# Reshaping a nanobody against eIF5A-1

The surface this nanobody covers is a patch of short strands and loops, mixing greasy and acidic side chains, on eukaryotic translation initiation factor 5A-1 from Anthozoa.

Target sequence: MVGLDIFTGRKYEDICPSTHNMNVPNVSRKDFQLVNIEEGFTHLMDDGGDVREDMKVPEGDLGKEIQTKFDNGDEFMCTVLKAVGEEQIIAVKSSAKKD

Starting nanobody: DVQLVESGGGSVQAGGSLRLSCAASGRTSSLKAMAWFRQAPGKEREFVVAILLKSNFKSYADSVKGRFTISVDNAKDTVYLQMNSLKPEDTAVYYCAANPKLSMRSESYDYWGLGTQVTVSS

Predicted complex (target, then binder):
Amino acid sequence: MVGLDIFTGRKYEDICPSTHNMNVPNVSRKDFQLVNIEEGFTHLMDDGGDVREDMKVPEGDLGKEIQTKFDNGDEFMCTVLKAVGEEQIIAVKSSAKKD
Amino acid sequence: DVQLVESGGGSVQAGGSLRLSCAASGRTSSLKAMAWFRQAPGKEREFVVAILLKSNFKSYADSVKGRFTISVDNAKDTVYLQMNSLKPEDTAVYYCAANPKLSMRSESYDYWGLGTQVTVSS
């Protein structure tokens, strides 16, 4: 499979249109409540109340921050970026105290 | 299967406290979430609080935050609801519910108790 030599990454650099990027992949962000960390995996609850268990604690400073906040008993959200069938935790947010 | 039995209801004056218990029996090891709901006469059943049993993560309805506390005694398969600073609008039948799925979604609770009456007089 010769995907890297033929595909849009090279074409995109060479053709760099000034106003539109027609090949921008679909990207979405969703916030989840952190409910647990177990064996290096986060347990993330969506706004409907369903919990997923498949997202690893990130490497590096973000993962250290997540672990520290969890150990302190903080309530916080994790932002998950979804792009091209892949998902990763990219940020933490304080739980908004609207009411 | 799973059977839930609530207790601890009763009458109290506004500002008072009650502690509800929900004893689970049967296949209790399959349960992943438990919750309290309540229903006043002529009103729809409403969510009060839920707990994810493994993580001890808790989520409260805004109307009860700071006044109600859910807790679990895993050795007795029992969930408690401590209700403080009770108000007349807390008057309702309180139902325990349980879910074998890792979800707090209201539609996911498979097992329900018969309820215990709480009456708060002004």
């Amino acid at each position: 499979m010769v995907g890297l030599d033929i595909f849009t990454g090279r074409k995109y650099e060479d053709i760099c249109p000034s106003t539109h990027n027609m090949n921008v992949p679909n990207v979405s962000r969703k916030d989840f409540q952190l409910v647990n960390i177990e064996e290096g995996f986060t347990h993330l609850m969506d706004d409907g109340g369903d919990v997923r268990e498949d997202m690893k604690v990130p490497e590096g400073d973000l993962g250290k921050e997540i672990q520290t906040k969890f150990d302190n008993g903080d309530e916080f959200m994790c932002t998950v970026l979804k792009a091209v069938g892949e998902e990763q935790i990219i940020a933490v947010k304080s739980s908004a105290k609207k009411d | 299967d799973v059977q839930l039995v609530e207790s601890g209801g009763g009458s109290v004056q506004a500002g008072g406290s009650l502690r509800l218990s929900c004893a689970a029996s049967g296949r209790t090891s399959s349960l992943k979430a438990m919750a309290w709901f309540r229903q006043a006469p002529g009103k729809e059943r409403e969510f009060v609080v839920a707990i994810l049993l493994k993580s001890n993560f808790k989520s409260y309805a805004d109307s009860v935050k700071g006044r109600f506390t859910i807790s679990v005694d895993n050795a007795k398969d029992t969930v408690y609801l401590q209700m403080n600073s009770l108000k007349p609008e807390d008057t309702a039948v309180y139902y325990c519910a349980a879910n074998p799925k890792l979800s707090m979604r209201s539609e996911s609770y498979d097992y329900w108790g018969l309820g215990t009456q709480v009456t708060v007089s002004s």

Numbering runs sequentially along each chain, without an antibody scheme. Swaps are always in the nanobody, and the residues they touch belong to the target. Each candidate is built on the working design, the best so far, and compared with it. Every structure and effect here comes from computer prediction, not measurement.

## Serine 55 to threonine, serine 103 to arginine

Problem: Ser55, in the CDR2 loop, rests on target Asn36. Ser103, in CDR3, hydrogen-bonds to Asp50 and the Gly49 backbone. Is this candidate a worse binder?

Solution: Yes, it is predicted to be far worse, with no reliable pose. Larger side chains may not fit here.

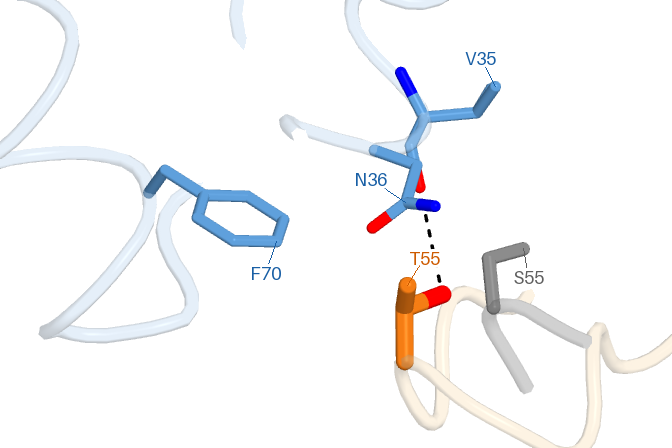
Serine 55 to threonine near Val35 and Asn36, with old side chains gray, new ones orange and target residues blue. Throughout, dashed lines are the polar contacts of just the one model drawn; the description keeps to bonds found in a majority of the models.

## Leucine 102 to phenylalanine, serine 103 to valine, arginine 105 to leucine

Problem: In CDR3, Leu102 touches Val51 and Glu53, Ser103 hydrogen-bonds to Asp50, and Arg105 forms a salt bridge with it. Which way does affinity shift?

Solution: Sharply downward, in the prediction. No convincing complex forms, plausibly because Asp50 loses its polar partners.

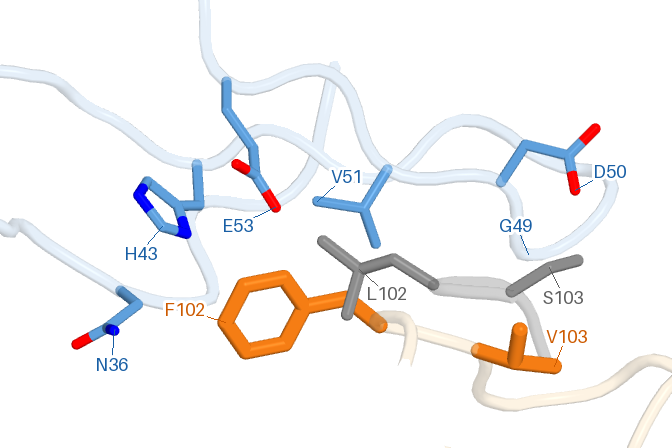
Leucine 102 to phenylalanine and serine 103 to valine, near Asp50 and Val51.

## Leucine 52 to isoleucine, lysine 54 to arginine, arginine 105 to histidine

Problem: In CDR2, Leu52 contacts Val35 and Lys54 pairs with Glu38, while CDR3's Arg105 pairs with Asp50. Does the candidate attach better?

Solution: No, modelled attachment is much weaker and the pose uncertain. Histidine, short and mostly neutral, may replace arginine poorly.

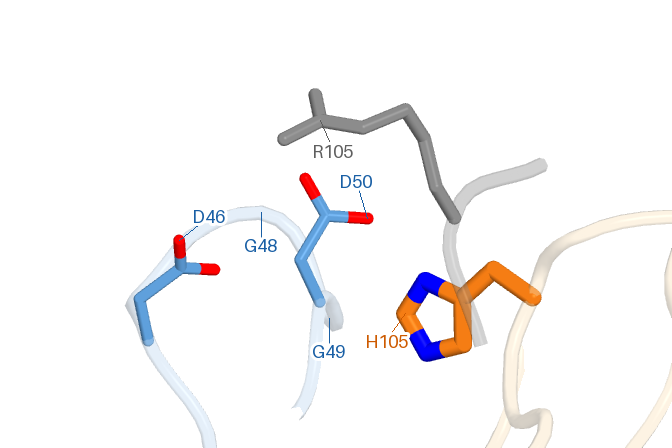
Arginine 105 to histidine, near Gly48 and Asp50.

## Phenylalanine 57 to proline, leucine 102 to phenylalanine

Problem: CDR2's Phe57 lies across Gln33, Val35 and Met45, and Leu102 meets Val51 and Glu53. Does binding suffer?

Solution: Yes, heavily, according to the model, which cannot place the nanobody reliably. Proline removes a broad ring and may distort the backbone.

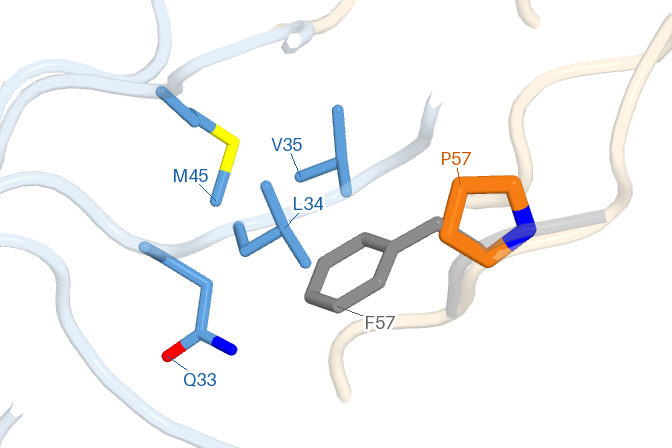
Phenylalanine 57 to proline, overlaid near Val35 and Met45.

## Lysine 54 to arginine, methionine 104 to isoleucine

Problem: Lys54 pairs with Glu38. Met104, in CDR3, touches Met45 and makes a backbone hydrogen bond with Gly49. Where does affinity go?

Solution: Upward; predicted affinity rises, and both swaps enter the working design. Arg54 keeps the salt bridge and also leans on Glu38. Ile104 keeps methionine's contacts and now nestles against Gly49. Closer packing may explain the gain, though neither swap is tested alone.

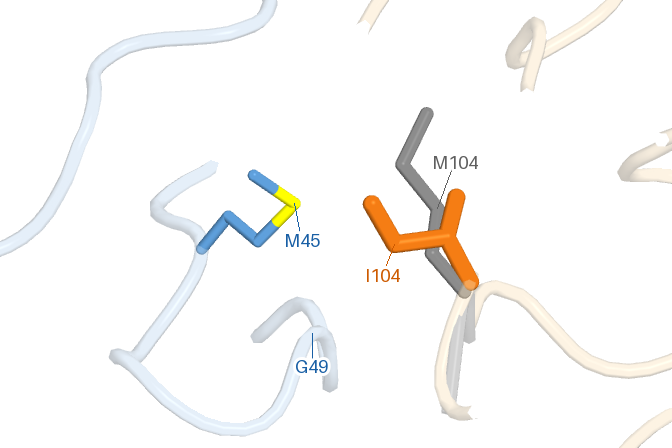
Methionine 104 to isoleucine, beside Met45 and Gly49.

## Arginine 54 to asparagine, arginine 105 to methionine, serine 108 to glycine

Problem: The arginines pair with Glu38 and Asp50 respectively, and CDR3's Ser108 grazes Asp50. Is attachment tighter afterward?

Solution: No, it is expected to be much looser. Asn54 only brushes the target, Met105 lies along Gly48 to Asp50, and Gly108 makes no lasting contact. The lost salt bridges are the likely cost.

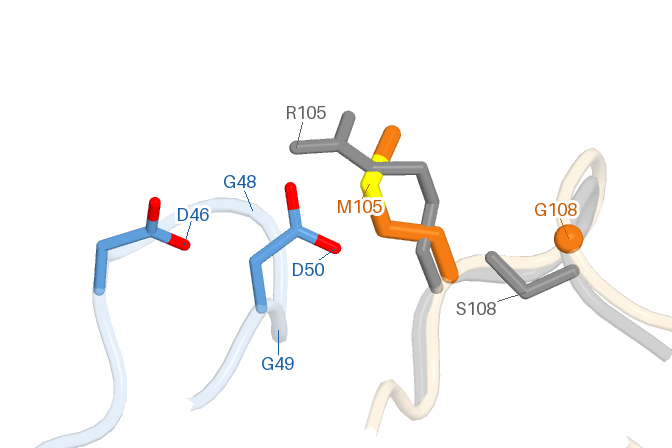
Arginine 105 to methionine and serine 108 to glycine, near Asp50.

## Leucine 52 to glycine, arginine 54 to lysine, phenylalanine 57 to tyrosine

Problem: Leu52 and Phe57 both cover Val35, and Arg54 pairs with Glu38. Is this a poorer binder?

Solution: Yes, far poorer by prediction, with no settled pose. Lysine was tolerated at the start, so suspicion falls more on glycine's missing side chain or tyrosine's added hydroxyl.

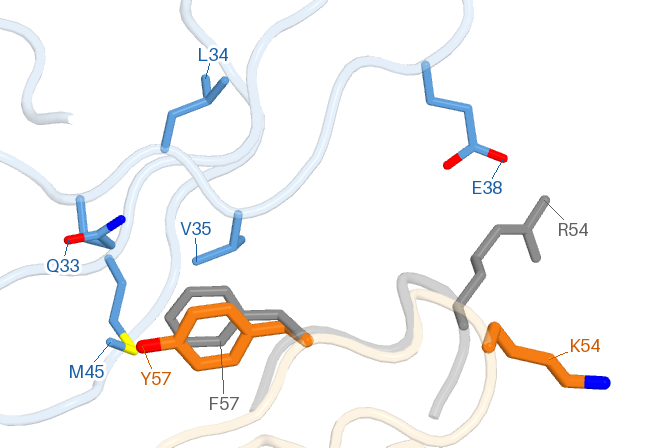
Phenylalanine 57 to tyrosine and arginine 54 to lysine, overlaid near Val35 and Glu38.

## Leucine 52 to valine, serine 103 to alanine

Problem: Leu52 touches Val35, and Ser103 hydrogen-bonds to Gly49 and Asp50. Does affinity rise or fall?

Solution: Computed affinity falls steeply, and placement becomes unreliable. Valine has less reach and alanine no hydroxyl; either could matter.

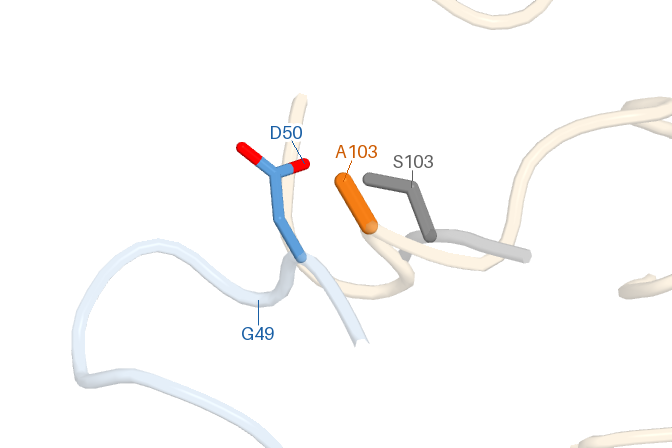
Serine 103 to alanine, overlaid beside Gly49 and Asp50.

## Serine 55 to arginine, phenylalanine 57 to leucine, serine 103 to lysine

Problem: Ser55 now hydrogen-bonds to the Val35 backbone, Phe57 covers Val35 and Met45, and Ser103 holds Asp50. Does the grip improve?

Solution: No, the predicted grip is far weaker, without a trustworthy pose. Long side chains probably crowd the serine sites, even with acidic Asp50 nearby.

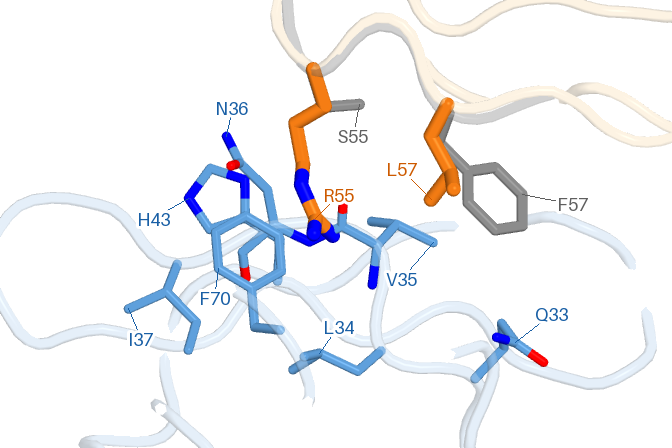
Serine 55 to arginine and phenylalanine 57 to leucine, overlaid near Val35 and Asn36.

## Leucine 52 to phenylalanine, arginine 54 to glutamate

Problem: Leu52 sits against Val35, and Arg54 pairs with Glu38. Is binding worse?

Solution: Yes, modelled binding is much worse. Phe52 additionally reaches Met45 and Ser55 meets Phe70, but Glu54 puts negative charge beside Glu38, probably repelling it. CDR3 also loses its hydrogen bonds to Val51 and Asp50.

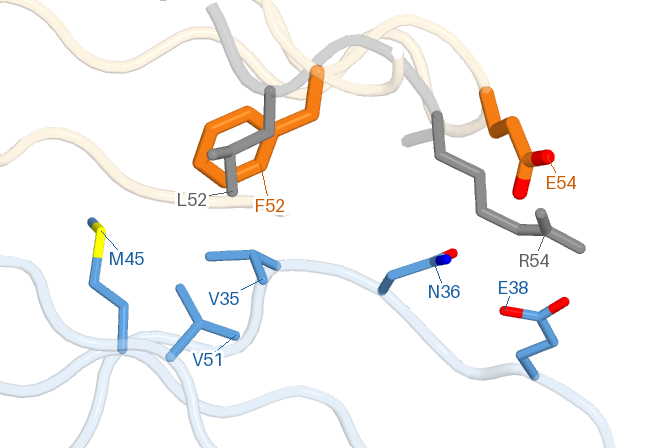
Leucine 52 to phenylalanine and arginine 54 to glutamate, near Val35 and Glu38.

## Leucine 102 to lysine, isoleucine 104 to leucine, arginine 105 to glycine

Problem: Leu102 touches Val51 and Glu53, Ile104 meets Met45 and Gly49, and Arg105 pairs with Asp50. How does affinity move?

Solution: Strongly downward, the model says. Lys102 gains a salt bridge to Glu53 and a hydrogen bond to His43. However, Leu104 packs less against Gly49, Gly105 abandons Asp50, and Ser55 loses its Val35 bond. Those losses apparently dominate.

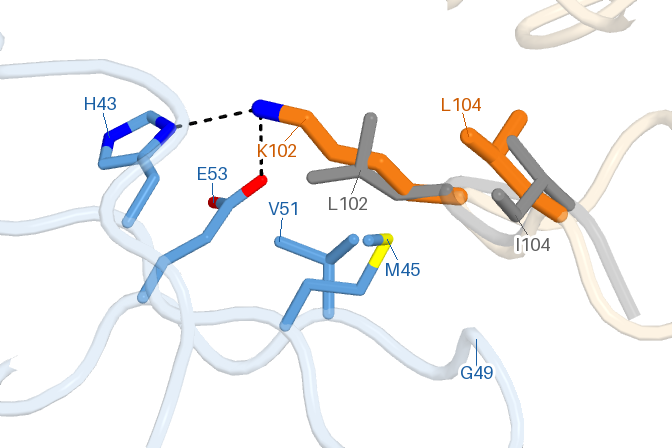
Leucine 102 to lysine and isoleucine 104 to leucine, near Met45 and Glu53.

## Serine 55 to asparagine, isoleucine 104 to valine

Problem: Ser55 contacts Val35 and Asn36, and Ile104 fits against Met45 and Gly49. Does this candidate hold on better?

Solution: No, its predicted hold is far weaker and its position uncertain. Asparagine may be too bulky, or valine too short.

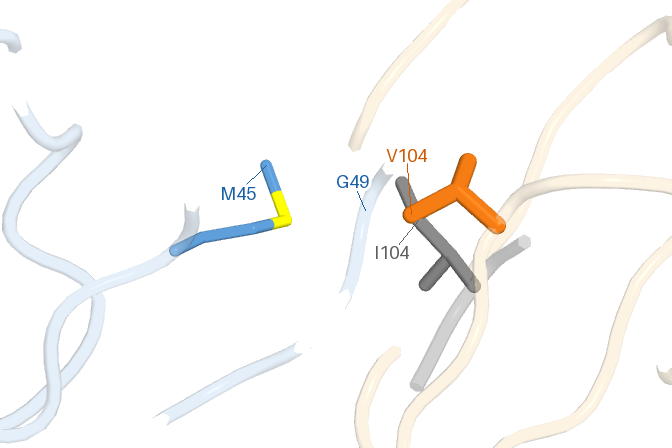
Isoleucine 104 to valine, overlaid beside Met45 and Gly49.

## Lysine 101 to arginine, leucine 102 to tyrosine

Problem: CDR3's Lys101 has no stable target contact, while Leu102 touches Val51 and Glu53. Is the result a weaker binder?

Solution: No, it is predicted to be about equivalent, and the working design stays. Arg101 remains unengaged. Tyr102 keeps leucine's contacts and adds packing and a hydrogen bond with His43, without evident net benefit.

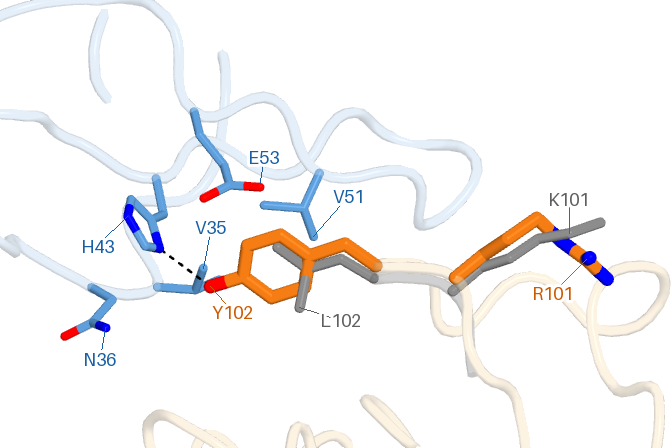
Lysine 101 to arginine and leucine 102 to tyrosine, with His43 and Val51.

## Leucine 102 to tyrosine, tyrosine 109 to phenylalanine, aspartate 110 to glycine

Problem: Leu102 touches Val51 and Glu53. Farther along CDR3, Tyr109 and Asp110 make no persistent target contact. Which direction does affinity take?

Solution: Upward; expected affinity rises, and all three swaps join the working design. Tyr102 again engages His43. Arg54 packs less on Glu38 but keeps that salt bridge and adds one to Glu53.

Phe109 and Gly110 stay off the target, so their own contacts explain nothing. Because tyrosine brought no gain alongside Arg101, they may help indirectly, by reshaping the loop or removing negative charge.

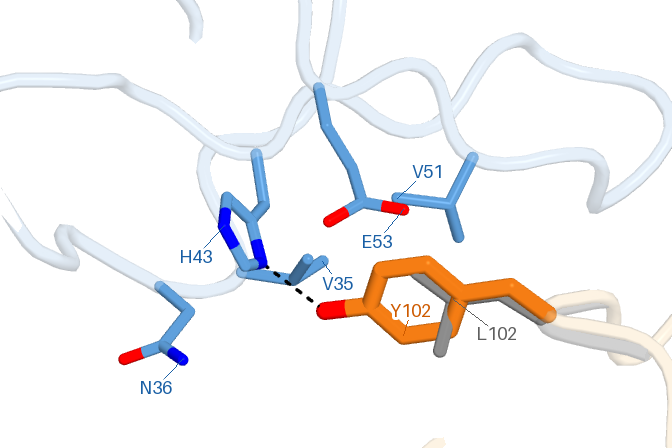
Leucine 102 to tyrosine, beside His43, Val51 and Glu53.

## Leucine 52 to tyrosine, phenylalanine 57 to leucine, isoleucine 104 to threonine

Problem: Together, Leu52, Phe57 and Ile104 cover Val35 and Met45. Does attachment improve?

Solution: No, computed attachment is much poorer, with no dependable pose. Changing shapes and adding hydroxyls probably spoils this greasy cluster.

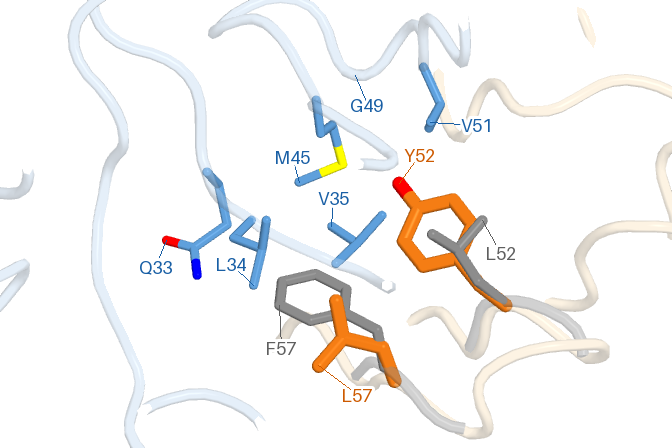
Leucine 52 to tyrosine and phenylalanine 57 to leucine, overlaid near Val35 and Met45.

## Leucine 52 to proline, serine 55 to glutamate, tyrosine 102 to tryptophan

Problem: Leu52 and Ser55 contact Val35, and Tyr102 hydrogen-bonds to His43. Is binding impaired?

Solution: Yes, severely in the prediction, leaving the pose unresolved. Proline may strain CDR2, glutamate approaches an acidic surface, and tryptophan lacks tyrosine's hydroxyl.

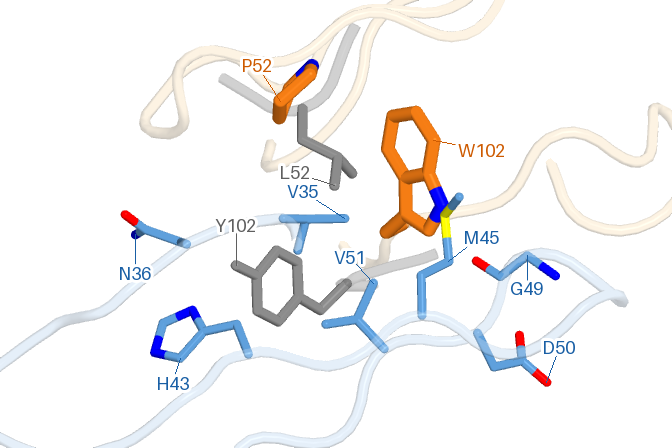
Tyrosine 102 to tryptophan and leucine 52 to proline, overlaid near Val35 and His43.

## Arginine 54 to asparagine, phenylalanine 57 to glutamine, tyrosine 102 to phenylalanine

Problem: Arg54 bridges Glu38 and Glu53, Phe57 covers Val35 and Met45, and Tyr102 bonds to His43. What happens to affinity?

Solution: Predicted affinity drops a long way, and no clear pose emerges. Losing a charge, a ring and a hydroxyl together is probably too costly.

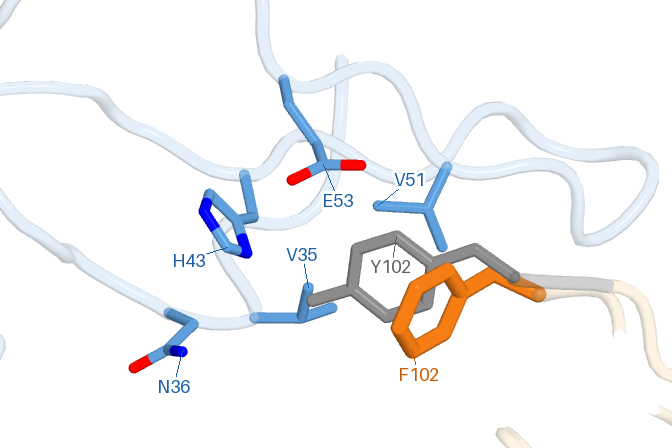
Tyrosine 102 to phenylalanine, overlaid near His43 and Val51.

## Lysine 32 to arginine, phenylalanine 57 to proline, tyrosine 102 to leucine

Problem: Lys32, in CDR1, makes no regular target contact. Phe57 covers Val35 and Met45, and Tyr102 engages His43. Does the nanobody attach more firmly?

Solution: No, far less firmly as modelled, and without a credible pose. Leucine served earlier at 102, making proline the likelier culprit.

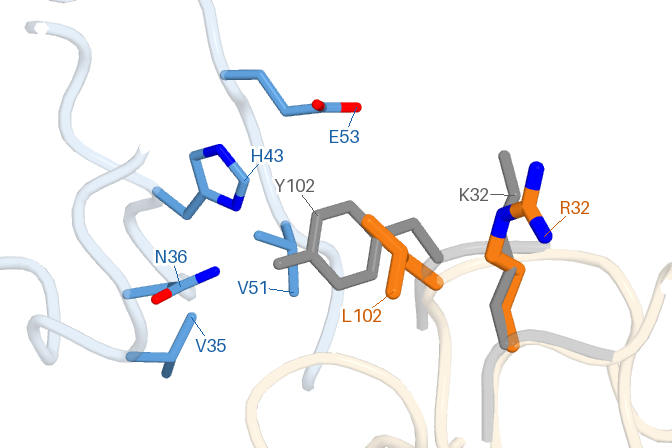
Tyrosine 102 to leucine and lysine 32 to arginine, overlaid with His43 and Val51.

## Serine 55 to isoleucine, phenylalanine 57 to tyrosine, serine 103 to arginine

Problem: Ser55 bonds to the Val35 backbone, Phe57 spans Gln33, Val35 and Met45, and Ser103 bonds to Gly49 and Asp50. Is this a worse binder?

Solution: Yes, much worse by prediction, and it docks differently. Ile55 lands on Met45 and Gly49, Tyr57 hydrogen-bonds to Asn36 and His43, and Arg103 reaches Phe70 and Asp74. The bulkier residues probably cannot fit the earlier arrangement.

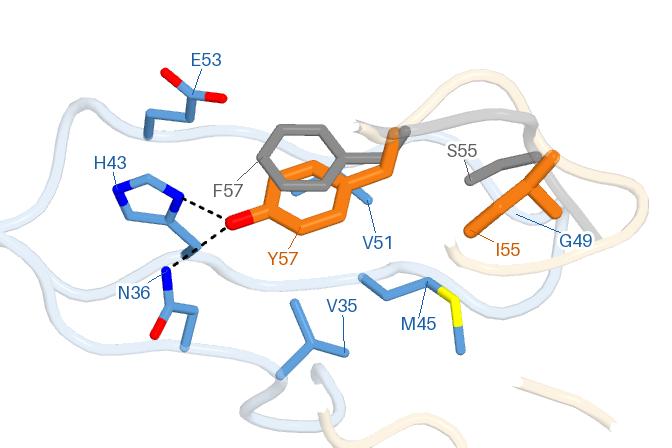
Phenylalanine 57 to tyrosine and serine 55 to isoleucine near His43 and Met45, with the old binder overlaid.

## What this target wants

The best design carries lysine 54 to arginine, leucine 102 to tyrosine, methionine 104 to isoleucine, tyrosine 109 to phenylalanine and aspartate 110 to glycine. Its interface is confidently modelled, and it is predicted to bind better than the starting nanobody.

Final nanobody: DVQLVESGGGSVQAGGSLRLSCAASGRTSSLKAMAWFRQAPGKEREFVVAILLRSNFKSYADSVKGRFTISVDNAKDTVYLQMNSLKPEDTAVYYCAANPKYSIRSESFGYWGLGTQVTVSS

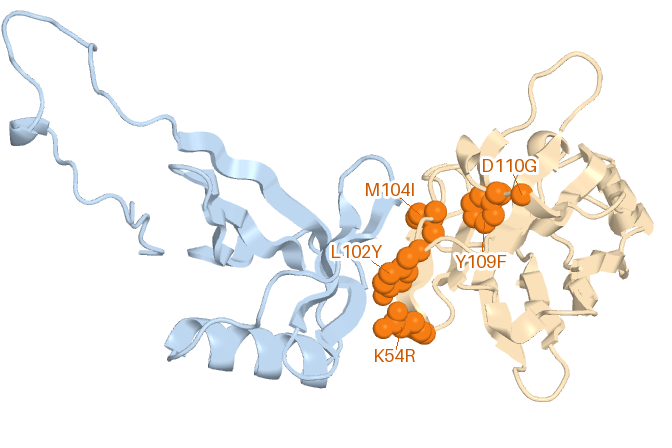
The final complex, with the target pale blue, the binder pale orange and changed side chains as orange spheres.

The predictions favor a hydrophobic center, with binder Leu52, Phe57 and Ile104 covering target Val35 and Met45. Around it they favor positive charge: Arg54 facing Glu38 and Glu53, and Arg105 facing Asp50.

They also favor small hydrogen-bonding serines at binder positions 55 and 103, and backbone bonds from 102 and 104 to target Val51 and Gly49. Position 102 accepts leucine or tyrosine, the latter reaching His43 and appearing with Phe109 and Gly110 in the best design.

They argue against enlarging the serines, putting proline in CDR2, replacing Phe57, or neutralizing or reversing the charges at 54 and 105. Since the swaps always come in groups, each of these preferences remains an inference.